Designing a nanobody against Cas2

The target is Cas2, a CRISPR-associated endoribonuclease from Eubacteriales. Its site comprises two helices, neighbouring loops and the end of the chain.

Target sequence: MYIVSYDISSDRLRNKIAKLLEGYGRRVQYSVFECEISEKHFQRLRNELSNHLTGSEDAGIRIYDLCGKCEKKIQVIGEMQKNEDEAEEDIFII

Starting nanobody: QVQLVESGGGLVQAGDSLRLSCAASGRTDDIVITAWFRQAPGKEREFVAAINWAIDRTYYADSVRGRFTISKDNAKNTVNLRMNSLKSEDTAIYYCAAMDVALGDEYLYPEKYQYWGQGTQVTVSS

A model of the two together, with the target as the first chain:
């Protein structure tokens, strides 16, 4: 699993990065996504992230490759505010 | 580099079911979104359904929600559209399309897709 965290000052760039990450994972914090995807799809995502940040100032993305054993050790403290857009999502179990 | 081939179209009666298939060949590793569009005579292509291969998420146009189901078969690089409770307004040429990125709502727009099939005719008679 890939954990993607970003710190981006530009509203336009930040929104574009968030929209991109929504196609590859779940938002778990305002600027943190959990991407449970194949290495192939991750390489596509990484290329797209890099392309959008090219020439950008005051923008950074940090990615952690979390192994399956380490995923089970994730702890959540507090409640994450749910987005009102959840009403339109389709959840599909493979 | 990617070829898409649709199959399963035909003539059916209103209320019937039909299953469309889209087989991908070539460099299929690059595909992230596969979608179905349709075009009725004298109309523009409209979005029907899409699937995101990376996260297994599906999307449906309001006009087909609850009647159509999109699914994938990874082993065959195939996307299927099961169409239930067909209506005369579902009559159209159905096109399979694919693109190599998932970005916001771009899956709705035909101009964002790099690969297209030739289409398959679905005709629903009363």
């Amino acid at each position: 699993m890939y954990i993607v965290s970003y710190d981006i000052s530009s509203d336009r760039l930040r929104n574009k990065i968030a929209k991109l990450l929504e196609g590859y994972g779940r938002r778990v914090q305002y600027s943190v996504f959990e991407c449970e995807i194949s290495e192939k799809h991750f390489q596509r995502l990484r290329n797209e992230l890099s392309n959008h940040l090219t020439g950008s100032e005051d923008a950074g993305i940090r990615i952690y490759d979390l192994c399956g054993k380490c995923e089970k050790k994730i702890q959540v403290i507090g409640e994450m505010q749910k987005n009102e857009d959840e009403a339109e999502e389709d959840i599909f179990i493979i | 580099q990617v070829q898409l081939v649709e199959s399963g179209g035909g003539l059916v009666q209103a209320g019937d079911s039909l299953r469309l298939s889209c087989a991908a060949s070539g460099r299929t590793d690059d595909i992230v979104i596969t979608a179905w569009f349709r075009q009725a005579p004298g109309k523009e292509r409209e979005f029907v359904a899409a699937i995101n291969w990376a996260i297994d998420r599906t999307y449906y146009a309001d006009s087909v929600r609850g009647r159509f189901t999109i699914s994938k078969d990874n082993a065959k690089n195939t996307v299927n559209l099961r169409m239930n409770s067909l209506k005369s307004e579902d009559t159209a040429i159905y096109y399979c399309a694919a693109m190599d990125v998932a970005l916001g709502d771009e899956y709705l727009y035909p101009e964002k897709y790099q690969y297209w099939g030739q289409g398959t005719q679905v005709t629903v008679s009363s």

All structures and outcomes here are computed, and none has been checked by experiment. Numbering runs sequentially along each chain, without an antibody scheme. Replaced residues belong to the nanobody, and the partners they touch belong to Cas2. Each trial modifies the best design so far and is compared with it.

Problem 1. In the binding loops (CDRs), Thr58 of CDR2 grazes Asp90, and Leu103 of CDR3 rests against Lys16, Lys19 and Leu20. What follows from changing threonine 58 to leucine and leucine 103 to tyrosine?

Solution. Predicted binding is stronger, and both replacements are kept. Leu58 meets Phe92, while Tyr103 retains the old contacts and hydrogen-bonds to Glu48 and His52. Either the nonpolar contact or the new hydroxyl could be responsible.

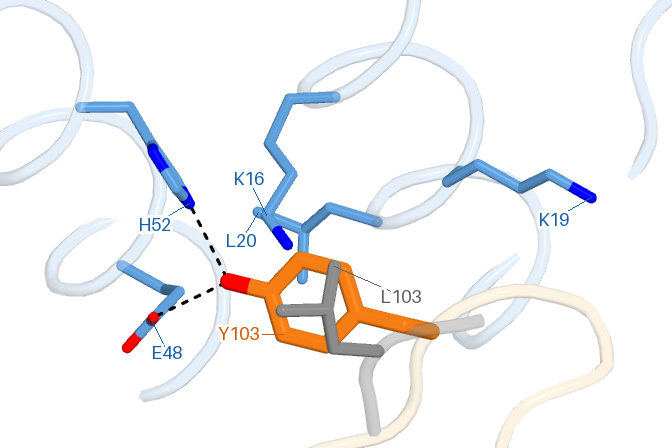
Leucine 103 (gray) to tyrosine (orange), with target Lys19, Leu20, Glu48 and His52 in blue. Only one of the repeated predictions is pictured each time, with dashes for its possible hydrogen bonds; the description keeps to bonds found in a majority of the models.

Problem 2. Trp53 brushes His41, Leu58 contacts Phe92, and Ala102 sits against Gly23 and Tyr24. How do tryptophan 53 to leucine, leucine 58 to threonine and alanine 102 to glycine fare?

Solution. The variant comes out far behind in the prediction, with no reliable placement, and is dropped. All three side chains shrink, so lost packing is plausible.

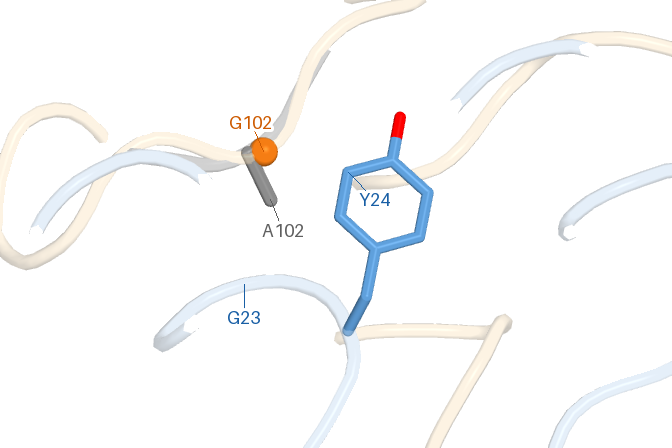
Alanine 102 to glycine, beside target Gly23 and Tyr24.

Problem 3. Leu58 touches Phe92, Ala102 touches Tyr24, and Tyr103 bonds to Glu48 and His52. What about leucine 58 to threonine, alanine 102 to tyrosine and tyrosine 103 to aspartate?

Solution. Predicted binding is much weaker, and the set is discarded. The geometry is uncertain, but Tyr102 may crowd the surface and Asp103 may repel Glu48.

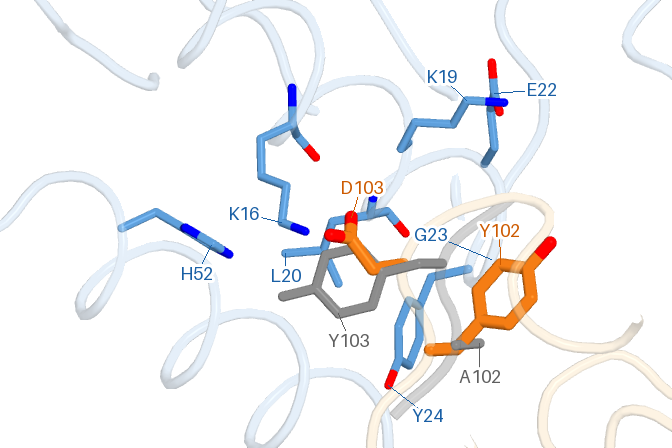
Tyrosine 103 to aspartate and alanine 102 to tyrosine, overlaid on the earlier complex near target Lys19, Tyr24 and His52.

Problem 4. Trp53 skims His41, while Asp100 forms a salt bridge and a backbone hydrogen bond with Arg44. What do tryptophan 53 to phenylalanine and aspartate 100 to threonine do?

Solution. The pair is predicted to be beneficial and carries forward. Phe53 still skims His41, and Thr100 only grazes Tyr24 and Arg44. These contacts do not explain the gain.

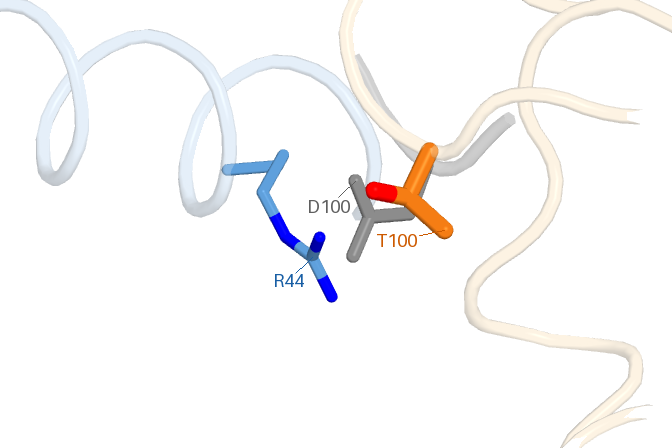
Aspartate 100 to threonine, beside target Arg44.

Problem 5. In CDR3, Val101 leans on Glu48 and Glu106 has no steady partner. What comes of valine 101 to leucine and glutamate 106 to aspartate?

Solution. The prediction is about level, so neither is kept. Leu101 still meets Glu48. Asp106 gains a salt bridge to Lys19 as nanobody Asp105 loses one, perhaps an even trade.

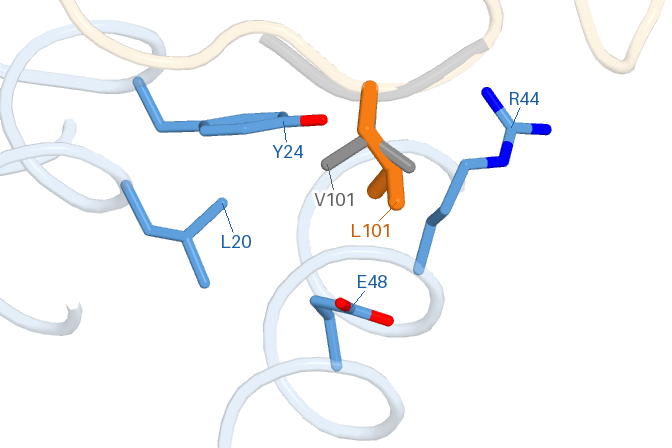
Valine 101 to leucine, near target Tyr24, Arg44 and Glu48.

Problem 6. Ile33 in CDR1 makes no lasting contact. What if isoleucine 33 to valine joins valine 101 to leucine and glutamate 106 to aspartate?

Solution. The set is predicted to be neutral and is left aside. Val33 finds no partner, while Leu101 and Asp106 behave as before. Nanobody Lys112 lies near target Lys19, possibly offsetting the new salt bridge.

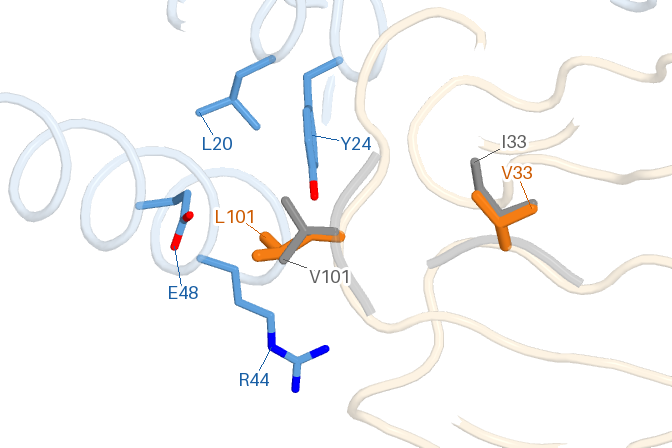
Valine 101 to leucine and isoleucine 33 to valine, with target Tyr24 and Glu48.

Problem 7. Phe53 brushes His41, Ile55 lies against Tyr24, and Val101 meets Glu48. How do phenylalanine 53 to valine, isoleucine 55 to tyrosine and valine 101 to glycine compare?

Solution. They are far inferior by the score and are dropped. No dependable complex emerges; glycine may loosen CDR3, or Tyr55 may fit poorly.

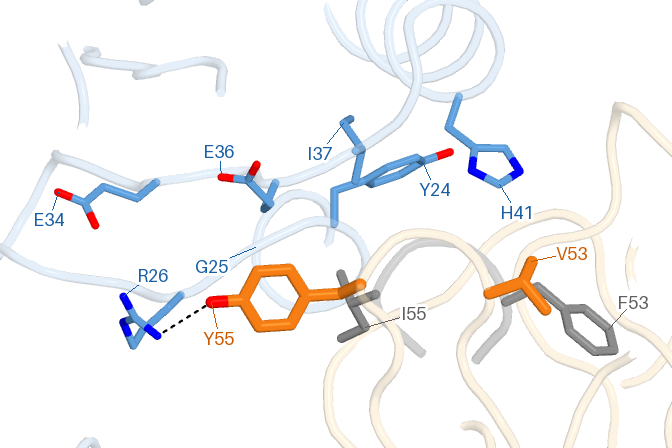
Isoleucine 55 to tyrosine and phenylalanine 53 to valine, near target Tyr24, Ile37 and His41.

Problem 8. Asp30 pairs with Arg44, Asn52 hydrogen-bonds to the Gly23 backbone, and Val101 touches Glu48. What follows aspartate 30 to glutamate, asparagine 52 to arginine and valine 101 to tryptophan?

Solution. The modelled interaction gets much weaker, and none is retained. Placement is uncertain, though three larger side chains could overfill the interface.

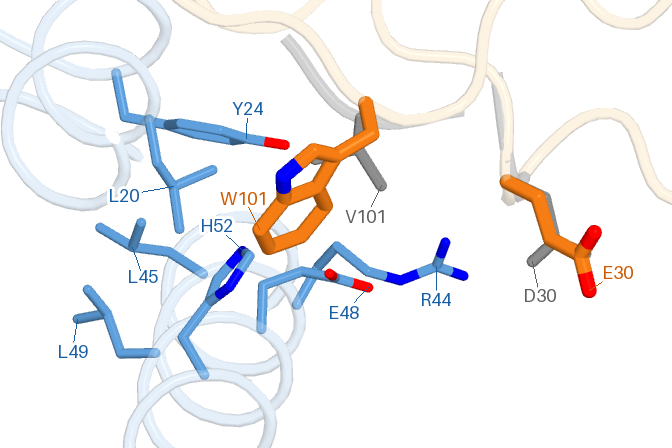
Valine 101 to tryptophan and aspartate 30 to glutamate, overlaid on the earlier complex near target Tyr24, Arg44 and Glu48.

Problem 9. Val101 contacts Glu48, and Gln114 lacks a steady partner. What about valine 101 to leucine with glutamine 114 to asparagine?

Solution. Predicted binding hardly moves, and neither is adopted. Leu101 touches Glu48 and Asn114 stays free, suggesting again that leucine adds little over valine.

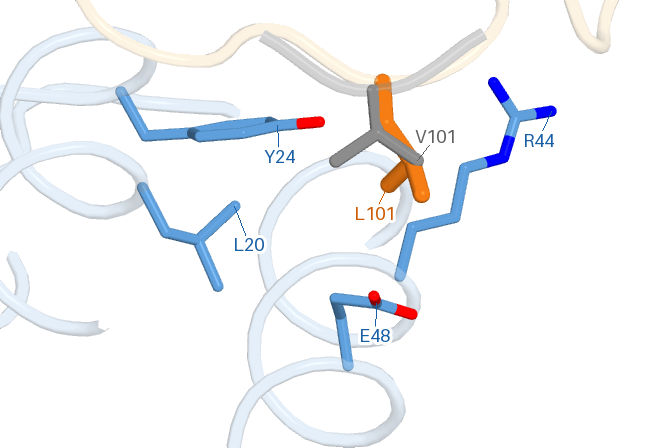
Valine 101 to leucine, among target Leu20, Tyr24, Arg44 and Glu48.

Problem 10. Ala102 nestles against Gly23 and Tyr24, while Tyr103 contacts Lys16, Lys19, Leu20 and His52. What do alanine 102 to arginine and tyrosine 103 to serine bring?

Solution. The pair is predicted to be strongly deleterious and is rejected. No trustworthy arrangement appears; arginine is perhaps too long here, and serine too short.

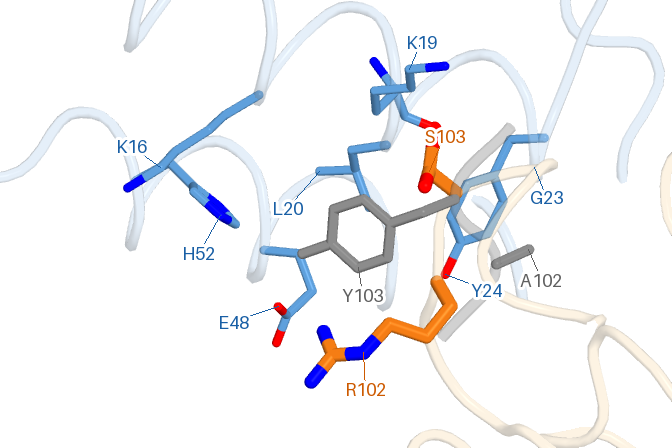
Alanine 102 to arginine and tyrosine 103 to serine, near target Lys19, Tyr24 and His52.

Problem 11. Asp30 forms a salt bridge with Arg44, and Ile55 rests on Tyr24. How do aspartate 30 to asparagine and isoleucine 55 to asparagine fare?

Solution. The variant roughly ties by the score and is not kept. Asn30 loses the salt bridge, but Asn55 hydrogen-bonds to the Gly23 backbone. Nanobody Arg57 and Leu58 also gain bonds to the target backbone, which may compensate.

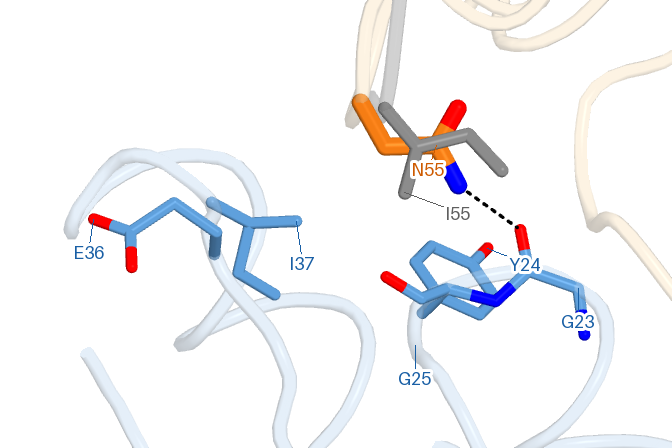
Isoleucine 55 to asparagine, beside target Gly23, Tyr24 and Gly25.

Problem 12. Arg57 lies on Ile91, Leu58 grazes Asp90 through Phe92, and Gly104 bonds backbone to backbone with Lys19. What results from arginine 57 to serine, leucine 58 to phenylalanine and glycine 104 to glutamate?

Solution. Predicted binding is weaker, so the set is dropped. Ser57 and Phe58 make no steady contact. Glu104 keeps the backbone bond but approaches Glu22 and Asp85, suggesting charge repulsion alongside lost packing.

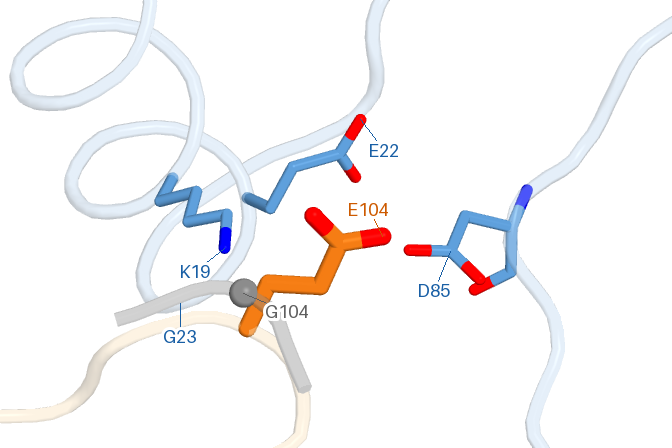
Glycine 104 to glutamate, near target Lys19, Glu22 and Asp85.

Problem 13. Val101 touches Glu48, while Glu106 and Tyr107 have no regular partners. What happens with valine 101 to phenylalanine, glutamate 106 to aspartate and tyrosine 107 to leucine?

Solution. The variant comes out ahead in the prediction and becomes the best design so far. Phe101 spans Arg44 and Glu48, Asp106 pairs with Lys19, and Leu107 brushes Ile94. Since Asp106 also appears in neutral trials, the ring's broader packing is a plausible cause, though Leu107 may contribute.

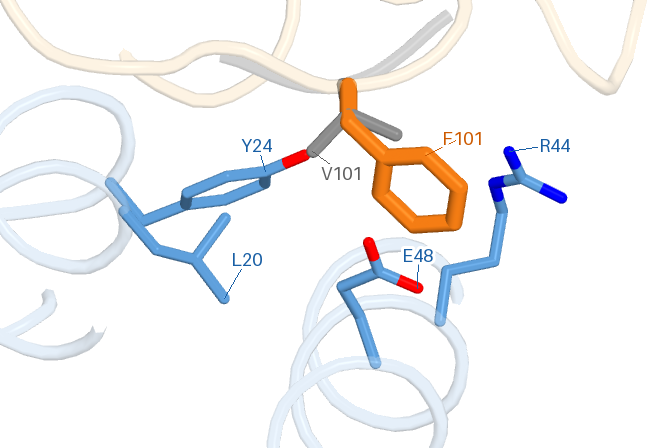
Valine 101 to phenylalanine, near target Tyr24, Arg44 and Glu48.

Problem 14. Asp30 pairs with Arg44, and Ala54 in CDR2 fits against Tyr24 and His41. What about aspartate 30 to glutamine and alanine 54 to histidine?

Solution. Far inferior by the score and lacking a reliable placement, the variant is discarded. Losing the charge at position 30 is tolerated in trial 11, so crowding by His54 seems the likelier cause.

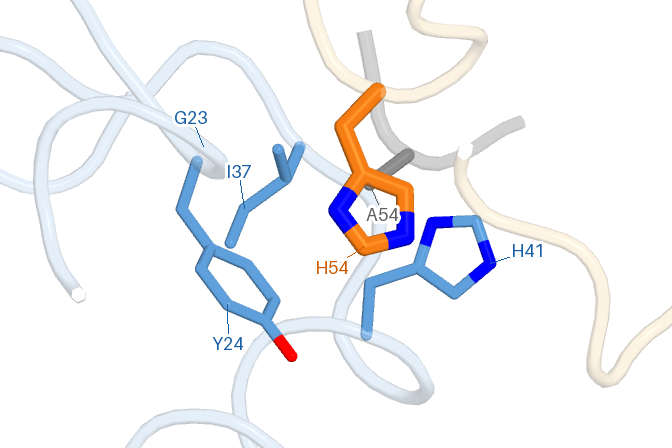
Alanine 54 to histidine, beside target Tyr24, Ile37 and His41.

Problem 15. Phe101 covers Arg44 and Glu48, Ala102 meets Gly23 and Tyr24, and Tyr103 bonds to Glu48 and His52. What follows phenylalanine 101 to isoleucine, alanine 102 to glycine and tyrosine 103 to leucine?

Solution. The modelled interaction gets weaker, and none is kept. Ile101 loses Arg44, Gly102 retains only its backbone bond to Tyr24, and Leu103 merely skims the surface. Thinner packing along CDR3 probably contributes.

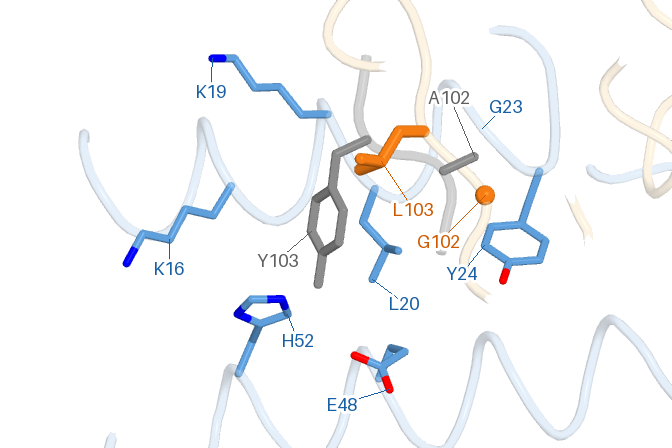
Tyrosine 103 to leucine and alanine 102 to glycine, near target Tyr24, Glu48 and His52.

Problem 16. Asp29 in CDR1 pairs with Lys40, and Tyr103 reaches Lys19, Leu20, Glu48 and His52. How do aspartate 29 to glutamate and tyrosine 103 to asparagine compare?

Solution. Predicted binding is far weaker, and both are rejected. Glu29 contacts Lys40 and Arg44 without a salt bridge, and Asn103 keeps only Lys19. Asparagine seems too short to link both helices, though the lost bridge may also matter.

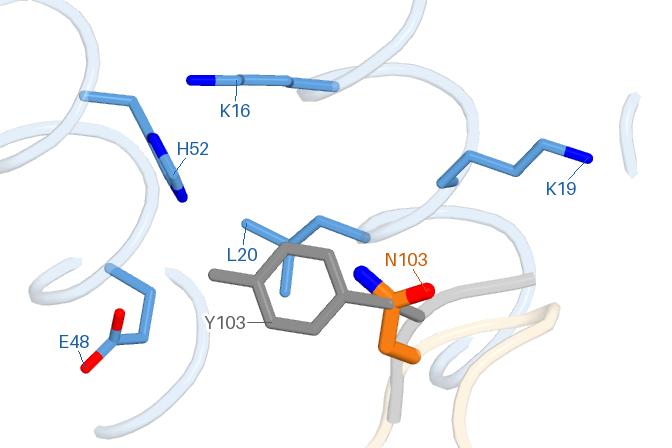
Tyrosine 103 to asparagine, among target Lys19, Leu20, Glu48 and His52.

Problem 17. Asp56 grazes Asp90 and Leu107 grazes Ile94, while Leu58 rests on Ile91 and shares backbone bonds with Asp90 and Phe92. What do aspartate 56 to glycine, leucine 58 to phenylalanine and leucine 107 to aspartate do?

Solution. They come out far behind in the prediction and are dropped. The complex is uncertain, but a bulkier ring and a new charge may disturb packing against the target's nonpolar tail.

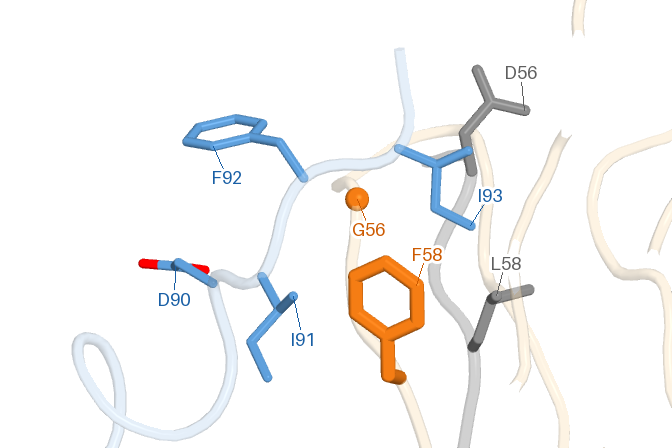
Leucine 58 to phenylalanine and aspartate 56 to glycine, beside target Asp90 through Ile93.

The best design overall comes from trial 13 and is far superior to the start by the score. It carries the new residues Phe53, Leu58, Thr100, Phe101, Tyr103, Asp106 and Leu107.

Final nanobody: QVQLVESGGGLVQAGDSLRLSCAASGRTDDIVITAWFRQAPGKEREFVAAINFAIDRLYYADSVRGRFTISKDNAKNTVNLRMNSLKSEDTAIYYCAAMTFAYGDDLLYPEKYQYWGQGTQVTVSS

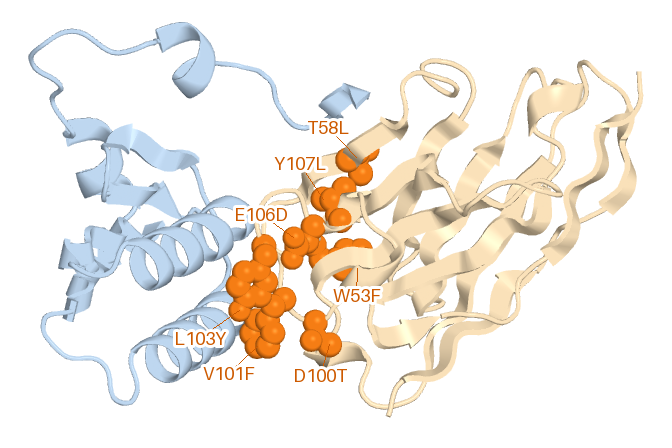
The final complex, with Cas2 pale blue, the nanobody pale orange and side chains that differ from the start as orange spheres.

No replacement is tested alone, so individual preferences remain inferences. Against the target's helices, the predictions favor a CDR3 with an aromatic ring at 101, a small alanine at 102, and a tyrosine at 103 that lies against Lys19 and Leu20 while hydrogen-bonding to Glu48 and His52. Nanobody aspartates 29, 30 and 106 complement target Lys40, Arg44 and Lys19, although the charge at 30 appears negotiable.

Along the target's tail, Asp90 to Ile94, the predictions favor leucine at nanobody position 58, with backbone pairing and packing continued by framework Tyr60 and Asp62. They disfavor combinations that put bulk at nanobody positions 52, 54 or 102, phenylalanine at 58, a smaller residue at 103, or a negative charge at 104.